A glutamate on one strand of a putative pterin-4-alpha-carbinolamine dehydratase sat where both halves of an antibody Fv met their target, with heavy-chain and light-chain loops converging on it.

The target sequence: MKLTEQQIENALKELKGWEFGDDAIHTSFEFNNFKEAFSVMTRIAFEAEAQQHHPEWTNVYNELSITLSTHDAGGVTEKDIEMAKTIEDIIDAD

The starting antibody: VH: EVQLVQSGAEVKKPGASVKVSCKASGYTFPIRRMHWVRQAPGQGLEWIGGIVRWNGRKFYRRKFQGRVTMTADTSTSTVYMELSSLRSEDTAVYYCARGLSVSTADLAYWGQGTLVTVSS VL: DVQVTQSPSSLSASVGDRVTITCRSSQSVYYRRGVYGLSWYLHKPGKAPQLLIYEASKRASGVPDRFSGSGSGTDFTLTISSLQPEDFATYYCQQADNGRLTFGQGTKVEIK

Predicted starting complex, target first:
């Protein structure tokens, strides 16, 4: 179910690296090099497959931009929030 | 070396629109944001919004939602800020700025500023 | 929605003085992995703002070591250990909250 802007803002209080815009939530990361960026992307990919919820992302060398939205809902849902939390857990474990 | 060059000063009447450009040169990562900040005479700095240059995603301060439009032209490395329904309070120097990192807005690179004057 | 308040709004000081400016945010500016998204700027009339401190405590390139930043959570401090003639300016703190930026109202540092 599509979240309201207030619901999204509340959820993002615990996800300070994420921002809401254009009916999606966004974050970016900067790693030390490409190998680290790709390694993190690989770990994210496995979790995305397990959750059956896949990000839109762009990687340029050591930088990774991630966008999450739920296509069928036309916006942000709890699935996007759960995936964002999973991504943060992956980043923190490094 | 990052350089940000803005369009020239503008004089507008109340109710009109203004479009300010900001061209980036030097090494540029496509996922980095361009921010717009203004300073009215005698006032502090005020963030207007930001745009991700390569995909056009926009983040506006609520105060400006509905009056501001930011766009990007990746082929020319230029971003634009258009402010409509101008009022005398919109008289300010408008800056574009870019951060050091992709994740936090630590605005290290600033354009020279564009004076927009709104007068009848 | 986020409020950022600087203290004091202005101050008078002499060359050589130690100057302290505080910045308080209505919400934590914690970002990730111990990083706070809090920056300090110097601004002089007719010039673009200059980044002094980022991530609460890191000096930007070319900034003299008399400038230092500290703090965590919601409370942050900019310190100028020995004020120089070129330091008379207005100083701004700025926080980011989920990609949205808020500047403090500014602190004008004037010659006594």
């Amino acid at each position: 179910m599509k979240l309201t802007e207030q619901q999204i803002e509340n959820a993002l209080k615990e996800l300070k690296g994420w921002e809401f815009g254009d009916d999606a939530i966004h974050t970016s990361f900067e790693f030390n090099n490409f190998k680290e960026a790709f390694s993190v992307m690989t770990r994210i990919a496995f979790e995305a497959e397990a959750q059956q919820h896949h990000p839109e992302w762009t990687n340029v060398y050591n930088e990774l931009s991630i966008t999450l939205s739920t296509h069928d809902a036309g916006g942000v849902t709890e699935k996007d929030i759960e995936m964002a939390k999973t991504i943060e857990d992956i980043i923190d474990a490094d | 070396e990052v350089q940000l060059v803005q369009s020239g000063a503008e004089v507008k009447k109340p109710g009109a629109s203004v479009k300010v450009s900001c061209k980036a040169s030097g090494y540029t990562f496509p996922i980095r944001r361009m921010h717009w900040v203004r300073q009215a005479p005698g006032q502090g700095l005020e963030w207007i919004g930001g745009i991700v240059r390569w995909n056009g995603r926009k983040f506006y301060r609520r105060k400006f939602q509905g009056r501001v439009t930011m766009t990007a032209d990746t082929s020319t490395s230029t971003v634009y800020m258009e402010l409509s329904s101008l009022r005398s309070e919109d008289t300010a120097v408008y800056y574009c700025a870019r951060g050091l990192s992709v994740s936090t807005a630590d605005l290290a690179y600033w354009g020279q500023g564009t004076l927009v004057t709104v007068s009848s | 929605d986020v409020q950022v308040t600087q203290s004091p709004s202005s101050l008078s000081a002499s060359v050589g003085d130690r100057v302290t400016i505080t910045c308080r945010s209505s919400q934590s500016v914690y970002y990730r992995r111990g990083v706070y998204g809090l920056s300090w700027y110097l601004h002089k009339p007719g010039k673009a703002p200059q980044l002094l401190i980022y991530e609460a405590s890191k000096r930007a390139s070319g900034v003299p070591d008399r400038f230092s930043g500290s703090g965590s959570g919601t409370d942050f401090t900019l310190t100028i250990s020995s004020l120089q003639p070129e330091d008379f300016a207005t100083y701004y703190c700025q926080q980011a909250d989920n990609g949205r930026l808020t500047f403090g109202q500014g602190t004008k540092v004037e010659i006594k």

Every structure and binding change described here came from a computational model, and none was measured. Each candidate was compared with the parent sequence, meaning the best design up to that point. Numbering runs sequentially along each chain.

The first candidate was light-chain Gly99Trp, in CDR-L3, where the glycine backbone hydrogen-bonded to target Glu19. Predicted binding went down. The model could not place the antibody reliably, so crowding by the bulky indole is only a possible explanation.

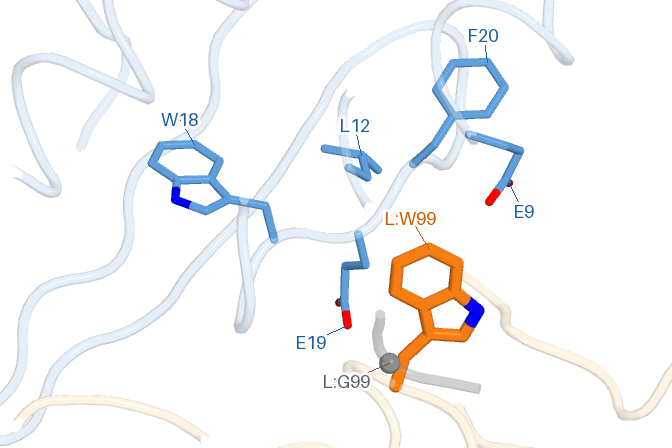
Light-chain Gly99Trp near target Trp18, Glu19 and Phe20, with the old residue in gray, the new one in orange and the target's residues in blue. Dashes in these pictures mark polar contacts in a single prediction; the text follows the consensus of the predictions, so the two can differ.

Light-chain Arg32Tyr changed a CDR-L1 arginine that lay against target Gly17 and Phe29, hydrogen-bonded to Thr27 and the Ser28 backbone, and formed a salt bridge with Glu88. On this prediction, the mutation made binding far weaker. No dependable structure emerged, but a rigid, neutral ring probably could not reproduce that polar network.

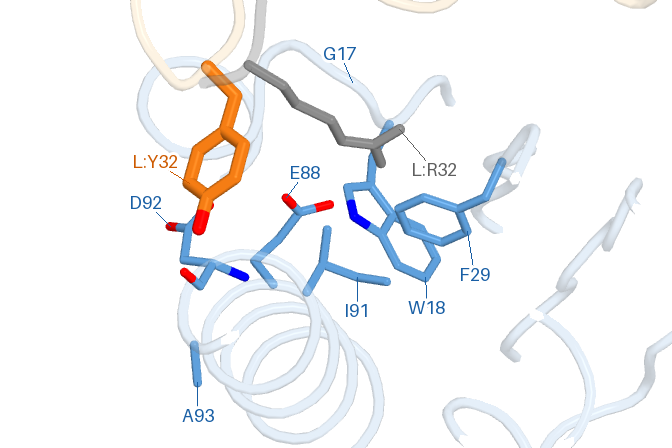
Light-chain Arg32Tyr, laid onto the parent's pose, near target Gly17, Phe29 and Glu88.

Light-chain Arg32Ser put a small polar residue in place of the same arginine. Where this mutation was made, computed affinity fell steeply. The binding geometry was again uncertain. With both a large and a small neutral replacement faring badly, the site seemed to need arginine's charge and reach.

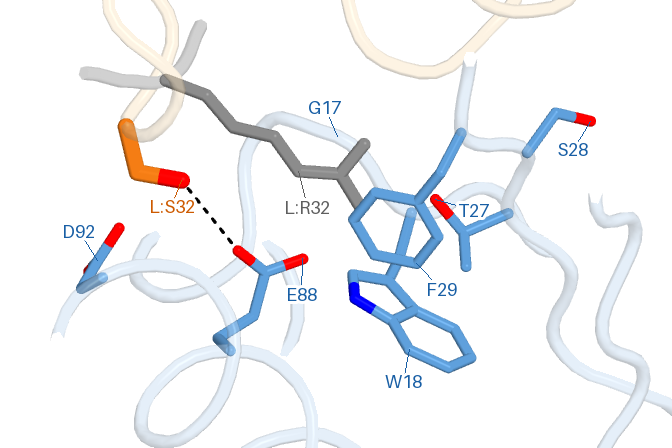
Light-chain Arg32Ser with target Thr27, Ser28, Phe29 and Glu88.

Heavy-chain Arg57Phe, in CDR-H2, replaced an arginine that rested on target His26 and Thr67 and paired with Glu56. This variant was predicted to bind far more tightly than the parent sequence, and took its place. The ring settled against target Glu19, Phe20, Gly21, Ala24 and His26. Nearby, heavy-chain Val52 met target His26, and heavy-chain Lys58 gained a salt bridge to target Asp22. Glycine and alanine leave room on a sheet's surface, and covering that patch with a flat, nonpolar ring was probably worth more than the old charge pair.

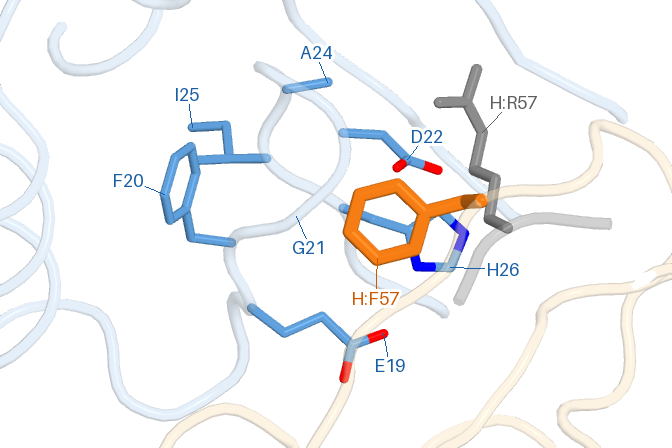
Heavy-chain Arg57Phe with target Glu19, Phe20, Gly21, Ala24 and His26.

Light-chain Gly99Trp was then tried in the new parent sequence, where the glycine only grazed target Glu19. Modelled binding went down. The tryptophan hydrogen-bonded to the target Gly17 backbone and lay against Glu19, His26 and Thr27. Light-chain Arg100 gained a salt bridge to target Glu19 while heavy-chain Arg33 lost its own, and some CDR-H2 packing on target Ala24 and His26 disappeared. The indole seemed to win its contacts at its neighbours' expense.

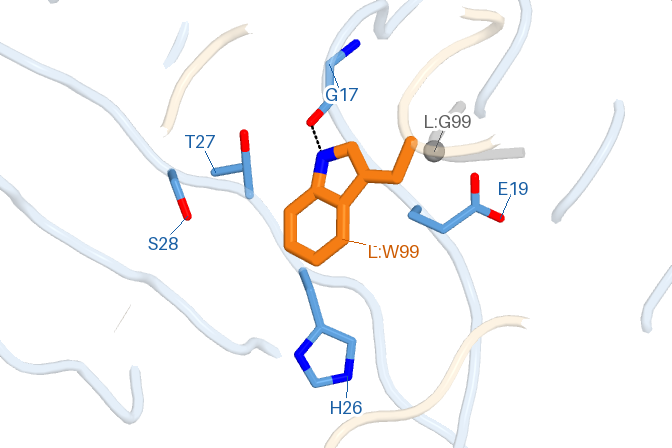
Light-chain Gly99Trp with target Gly17, Glu19, His26 and Thr27.

The next candidate combined heavy-chain Phe57Tyr, on the patch around target Gly21, with heavy-chain Val102Gln, at a CDR-H3 valine touching target Ser28, Phe29, Glu30 and Glu63. On this prediction, the pair weakened binding. The tyrosine touched target Asp22 and His26 but left the rest of the patch, and the glutamine only skimmed the surface. Either loss of packing could have been responsible.

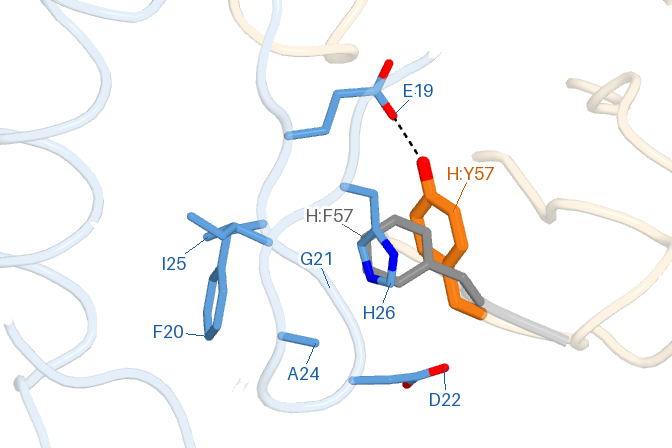
Heavy-chain Phe57Tyr with target Gly21, Asp22, Ala24 and His26.

Heavy-chain Val52Leu and Ser103Asp changed a valine resting on target His26 and a serine just reaching target Ser28. Where both were made, expected affinity slipped. The aspartate met target Phe29 and hydrogen-bonded to the Glu30 backbone, but the leucine made little contact, and heavy-chain Lys58 lost its salt bridge. Disturbance in CDR-H2 may have outweighed the gains in CDR-H3.

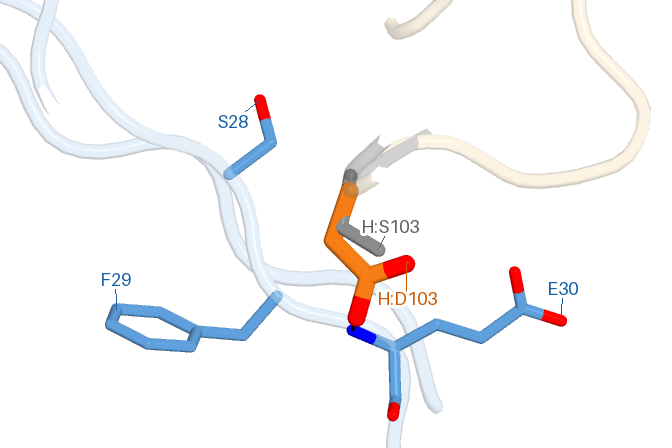
Heavy-chain Ser103Asp with target Ser28, Phe29 and Glu30.

Heavy-chain Lys58His altered a residue that held target Asp22 through a backbone hydrogen bond and a salt bridge. This variant was predicted to bind less tightly than the parent sequence. Histidine still touched the aspartate but made neither bond. Being shorter and mostly uncharged, it was probably a poorer partner for a carboxylate.

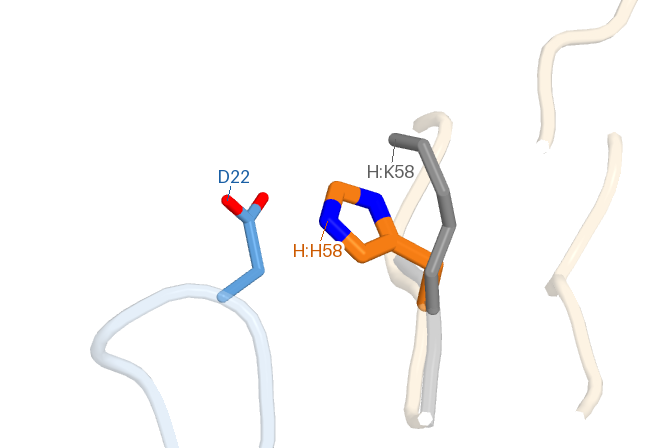
Heavy-chain Lys58His beside target Asp22.

Heavy-chain Phe29Leu came together with light-chain Asp97Thr. The CDR-H1 phenylalanine had leaned on target Val60 and Glu63, and the CDR-L3 aspartate had paired with target Lys16. Computed binding went down sharply, with no trustworthy structure to inspect. Removing the charge opposite the lysine was a plausible cause, though neither mutation was tested alone.

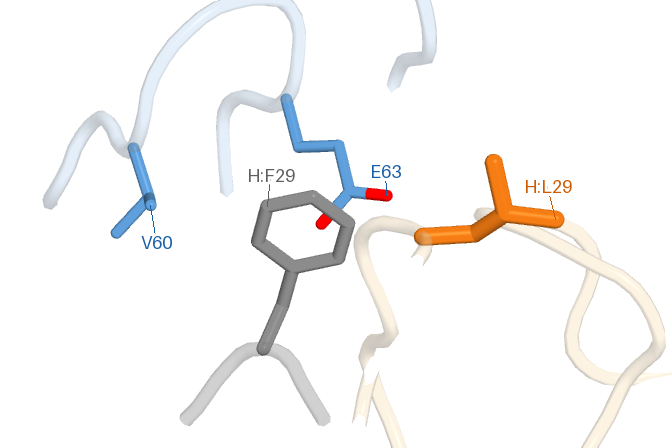
Heavy-chain Phe29Leu, laid onto the parent's pose, near target Val60 and Glu63.

Heavy-chain Asn55His and Phe57His put two histidines into CDR-H2, where the asparagine had hydrogen-bonded to target Thr67 and the phenylalanine had covered the Gly21 patch. On this prediction, they made binding far weaker. The antibody shifted on the target, and both histidines made only glancing contact. A smaller, more polar ring may have been a poor cover for the patch, and the lost hydrogen bond may have added to the cost.

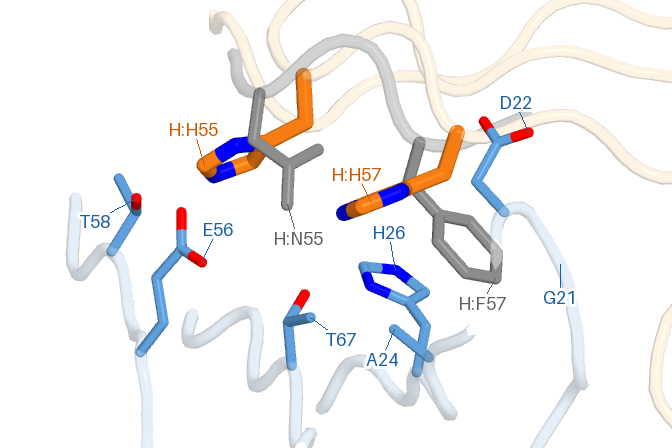
Heavy-chain Phe57His and Asn55His with target Asp22, His26, Glu56, Thr58 and Thr67.

Heavy-chain Lys58His returned alongside heavy-chain Val102Arg, changing the partner of target Asp22 and the valine beside target Ser28 and Glu63. Where these were made, modelled affinity dropped steeply, and the antibody's placement was uncertain. The histidine had already been unfavorable alone, and arginine may have been too large for the valine's space despite the acids nearby.

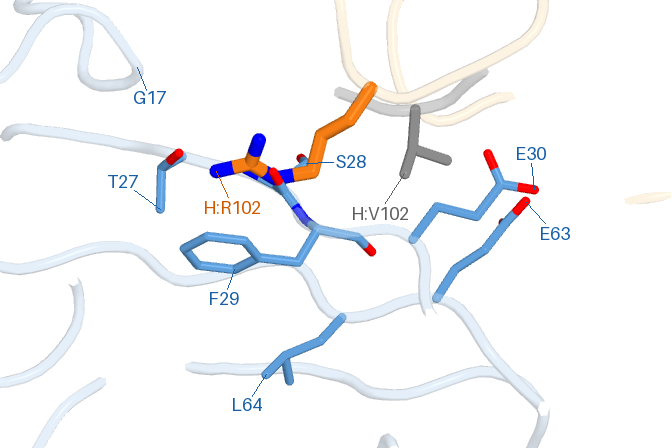
Heavy-chain Val102Arg, laid onto the parent's pose, near target Ser28, Phe29, Glu30 and Glu63.

Heavy-chain Phe29Ser and Ile31Leu both lay in CDR-H1. The phenylalanine had touched target Val60 and Glu63, and the isoleucine target Thr58, Glu63 and Ser65. This variant was predicted to bind more tightly, and became the parent sequence. Serine hydrogen-bonded to target Glu63, while leucine kept the isoleucine's contacts and added target Val60 and Leu64. The two seemed to divide the work, with a hydroxyl serving the acid and a differently branched hydrocarbon covering the nonpolar surface.

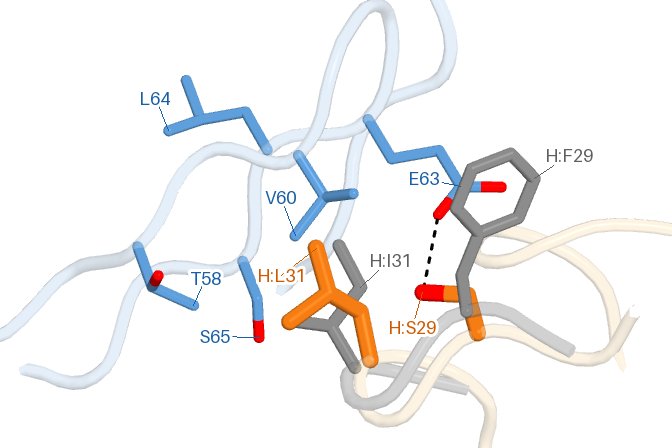
Heavy-chain Ile31Leu and Phe29Ser with target Thr58, Val60, Glu63, Leu64 and Ser65.

Heavy-chain Arg32Tyr was paired with light-chain Gly99Trp. This arginine had formed a salt bridge with target Glu63, while the glycine had hardly reached target Glu19. Predicted binding went up, and both mutations were carried forward. The tyrosine only brushed target Glu63. The tryptophan hydrogen-bonded to the target Gly17 backbone and lay on Glu19, this time without costing heavy-chain Arg33 its salt bridge. Tryptophan had twice been unfavorable alone, so its effect probably depended on its surroundings, and neither mutation could take sole credit.

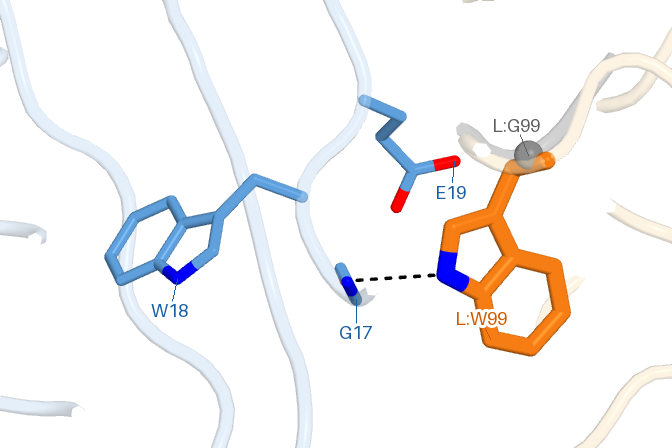
Light-chain Gly99Trp with target Gly17, Trp18 and Glu19.

Heavy-chain Phe57Ser replaced the ring spanning target Glu19, Phe20, Gly21, Ala24 and His26. On this prediction, it made binding weaker. Serine touched only target His26, with a hydrogen bond, and heavy-chain Phe59 took over part of the patch. That apparently did not make up for the missing ring.

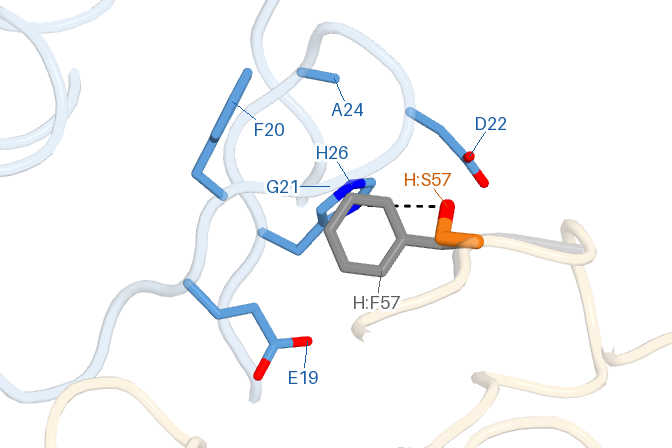
Heavy-chain Phe57Ser with target Glu19, Gly21, Ala24 and His26.

Light-chain Trp99Tyr exchanged the aromatic residue beside target Gly17 and Glu19. Computed affinity was roughly preserved, and the parent sequence kept its tryptophan. Tyrosine lay against both target residues without the backbone hydrogen bond, while light-chain Asn98 rearranged its contacts. The indole's hydrogen bond therefore seemed dispensable.

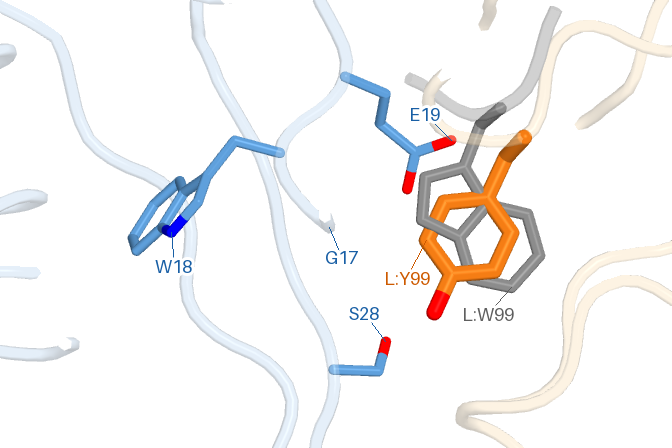
Light-chain Trp99Tyr with target Gly17, Trp18 and Glu19.

Heavy-chain Phe57Tyr and light-chain Arg32Ser changed the ring on the target Gly21 patch and the arginine bonded to target Thr27, Ser28 and Glu88. The variant was expected to bind less tightly than the parent sequence. Tyrosine covered most of the patch and hydrogen-bonded to the target Glu19 and Gly21 backbones. Serine made almost no contact, although light-chain Arg33 took over the bonds to target Thr27 and Ser28. Given its earlier result alone, the serine was the likelier cause.

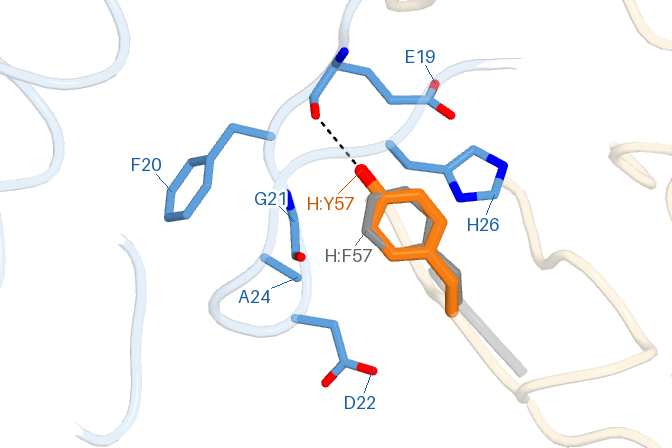
Heavy-chain Phe57Tyr with target Glu19, Gly21, Asp22, Ala24 and His26.

Heavy-chain Asn55Gly and Phe59Glu altered the asparagine bonded to target Thr67 and a ring resting on target Glu19. Modelled binding went down sharply. Glycine lost the hydrogen bond, the new glutamate sat close to target Glu19, and heavy-chain Arg33 lost several contacts. Repulsion between the two acids probably contributed.

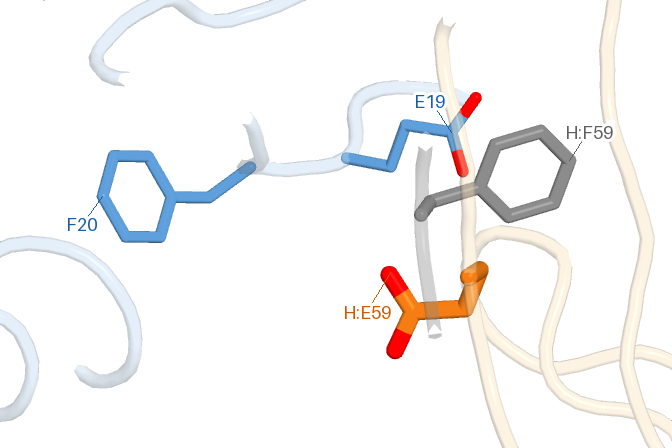
Heavy-chain Phe59Glu with target Glu19 and Phe20.

Heavy-chain Trp54Val came with light-chain Trp99Tyr. The heavy-chain tryptophan had covered target Glu56, Trp57, Thr58 and Ser65, hydrogen-bonding to the last, and the light-chain one had met target Gly17 and Glu19. On this prediction, binding was about the same, and the parent sequence stayed. Valine touched only target Thr58, while tyrosine sat as before. The contacts did not explain why losing so much packing cost so little.

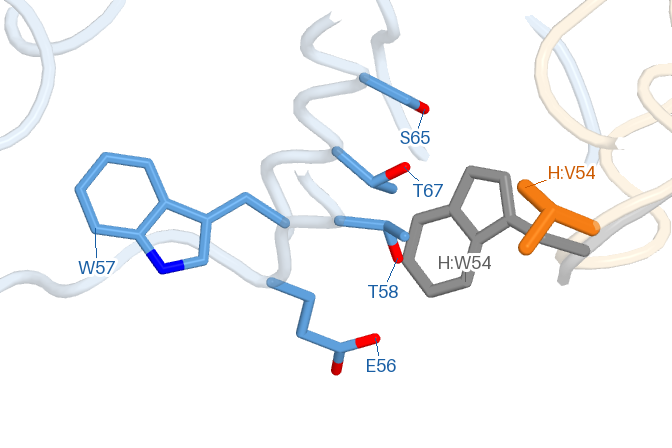
Heavy-chain Trp54Val with target Glu56, Trp57, Thr58 and Ser65.

The best design carried heavy-chain Phe29Ser, Ile31Leu, Arg32Tyr and Arg57Phe with light-chain Gly99Trp. It had a confidently modelled interface and was predicted to bind far more tightly than the starting antibody.

Its sequence: VH: EVQLVQSGAEVKKPGASVKVSCKASGYTSPLYRMHWVRQAPGQGLEWIGGIVRWNGFKFYRRKFQGRVTMTADTSTSTVYMELSSLRSEDTAVYYCARGLSVSTADLAYWGQGTLVTVSS VL: DVQVTQSPSSLSASVGDRVTITCRSSQSVYYRRGVYGLSWYLHKPGKAPQLLIYEASKRASGVPDRFSGSGSGTDFTLTISSLQPEDFATYYCQQADNWRLTFGQGTKVEIK

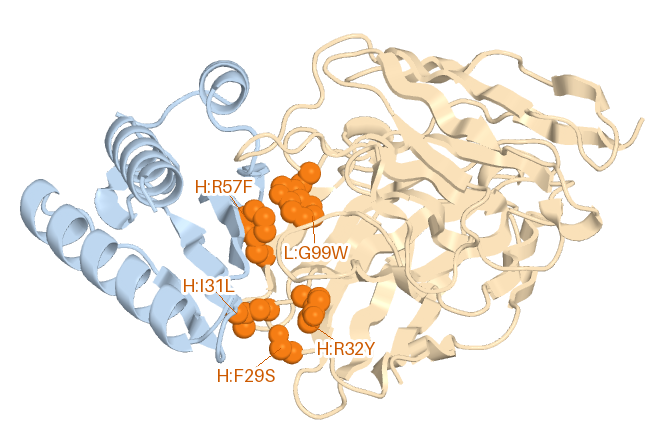
The final complex, with the target in pale blue, the antibody in pale orange and side chains that differ from the start as orange spheres.

The predictions favored phenylalanine at heavy-chain position 57, over target Gly21, Ala24 and His26, and arginine at light-chain position 32, reaching target Thr27, Ser28 and Glu88. They also favored heavy-chain Lys58 opposite target Asp22 and, as a pair, heavy-chain Ser29 and Leu31 by target Val60 and Glu63. Light-chain position 99 accepted tryptophan or tyrosine in the later background, and heavy-chain position 54 appeared to tolerate a smaller residue. They disfavored neutral replacements for light-chain Arg32 or heavy-chain Lys58, and small polar residues at heavy-chain position 57. Less certainly, since the evidence came from paired mutations, they argued against long polar side chains at heavy-chain position 102, losing light-chain Asp97, and placing an acid next to target Glu19.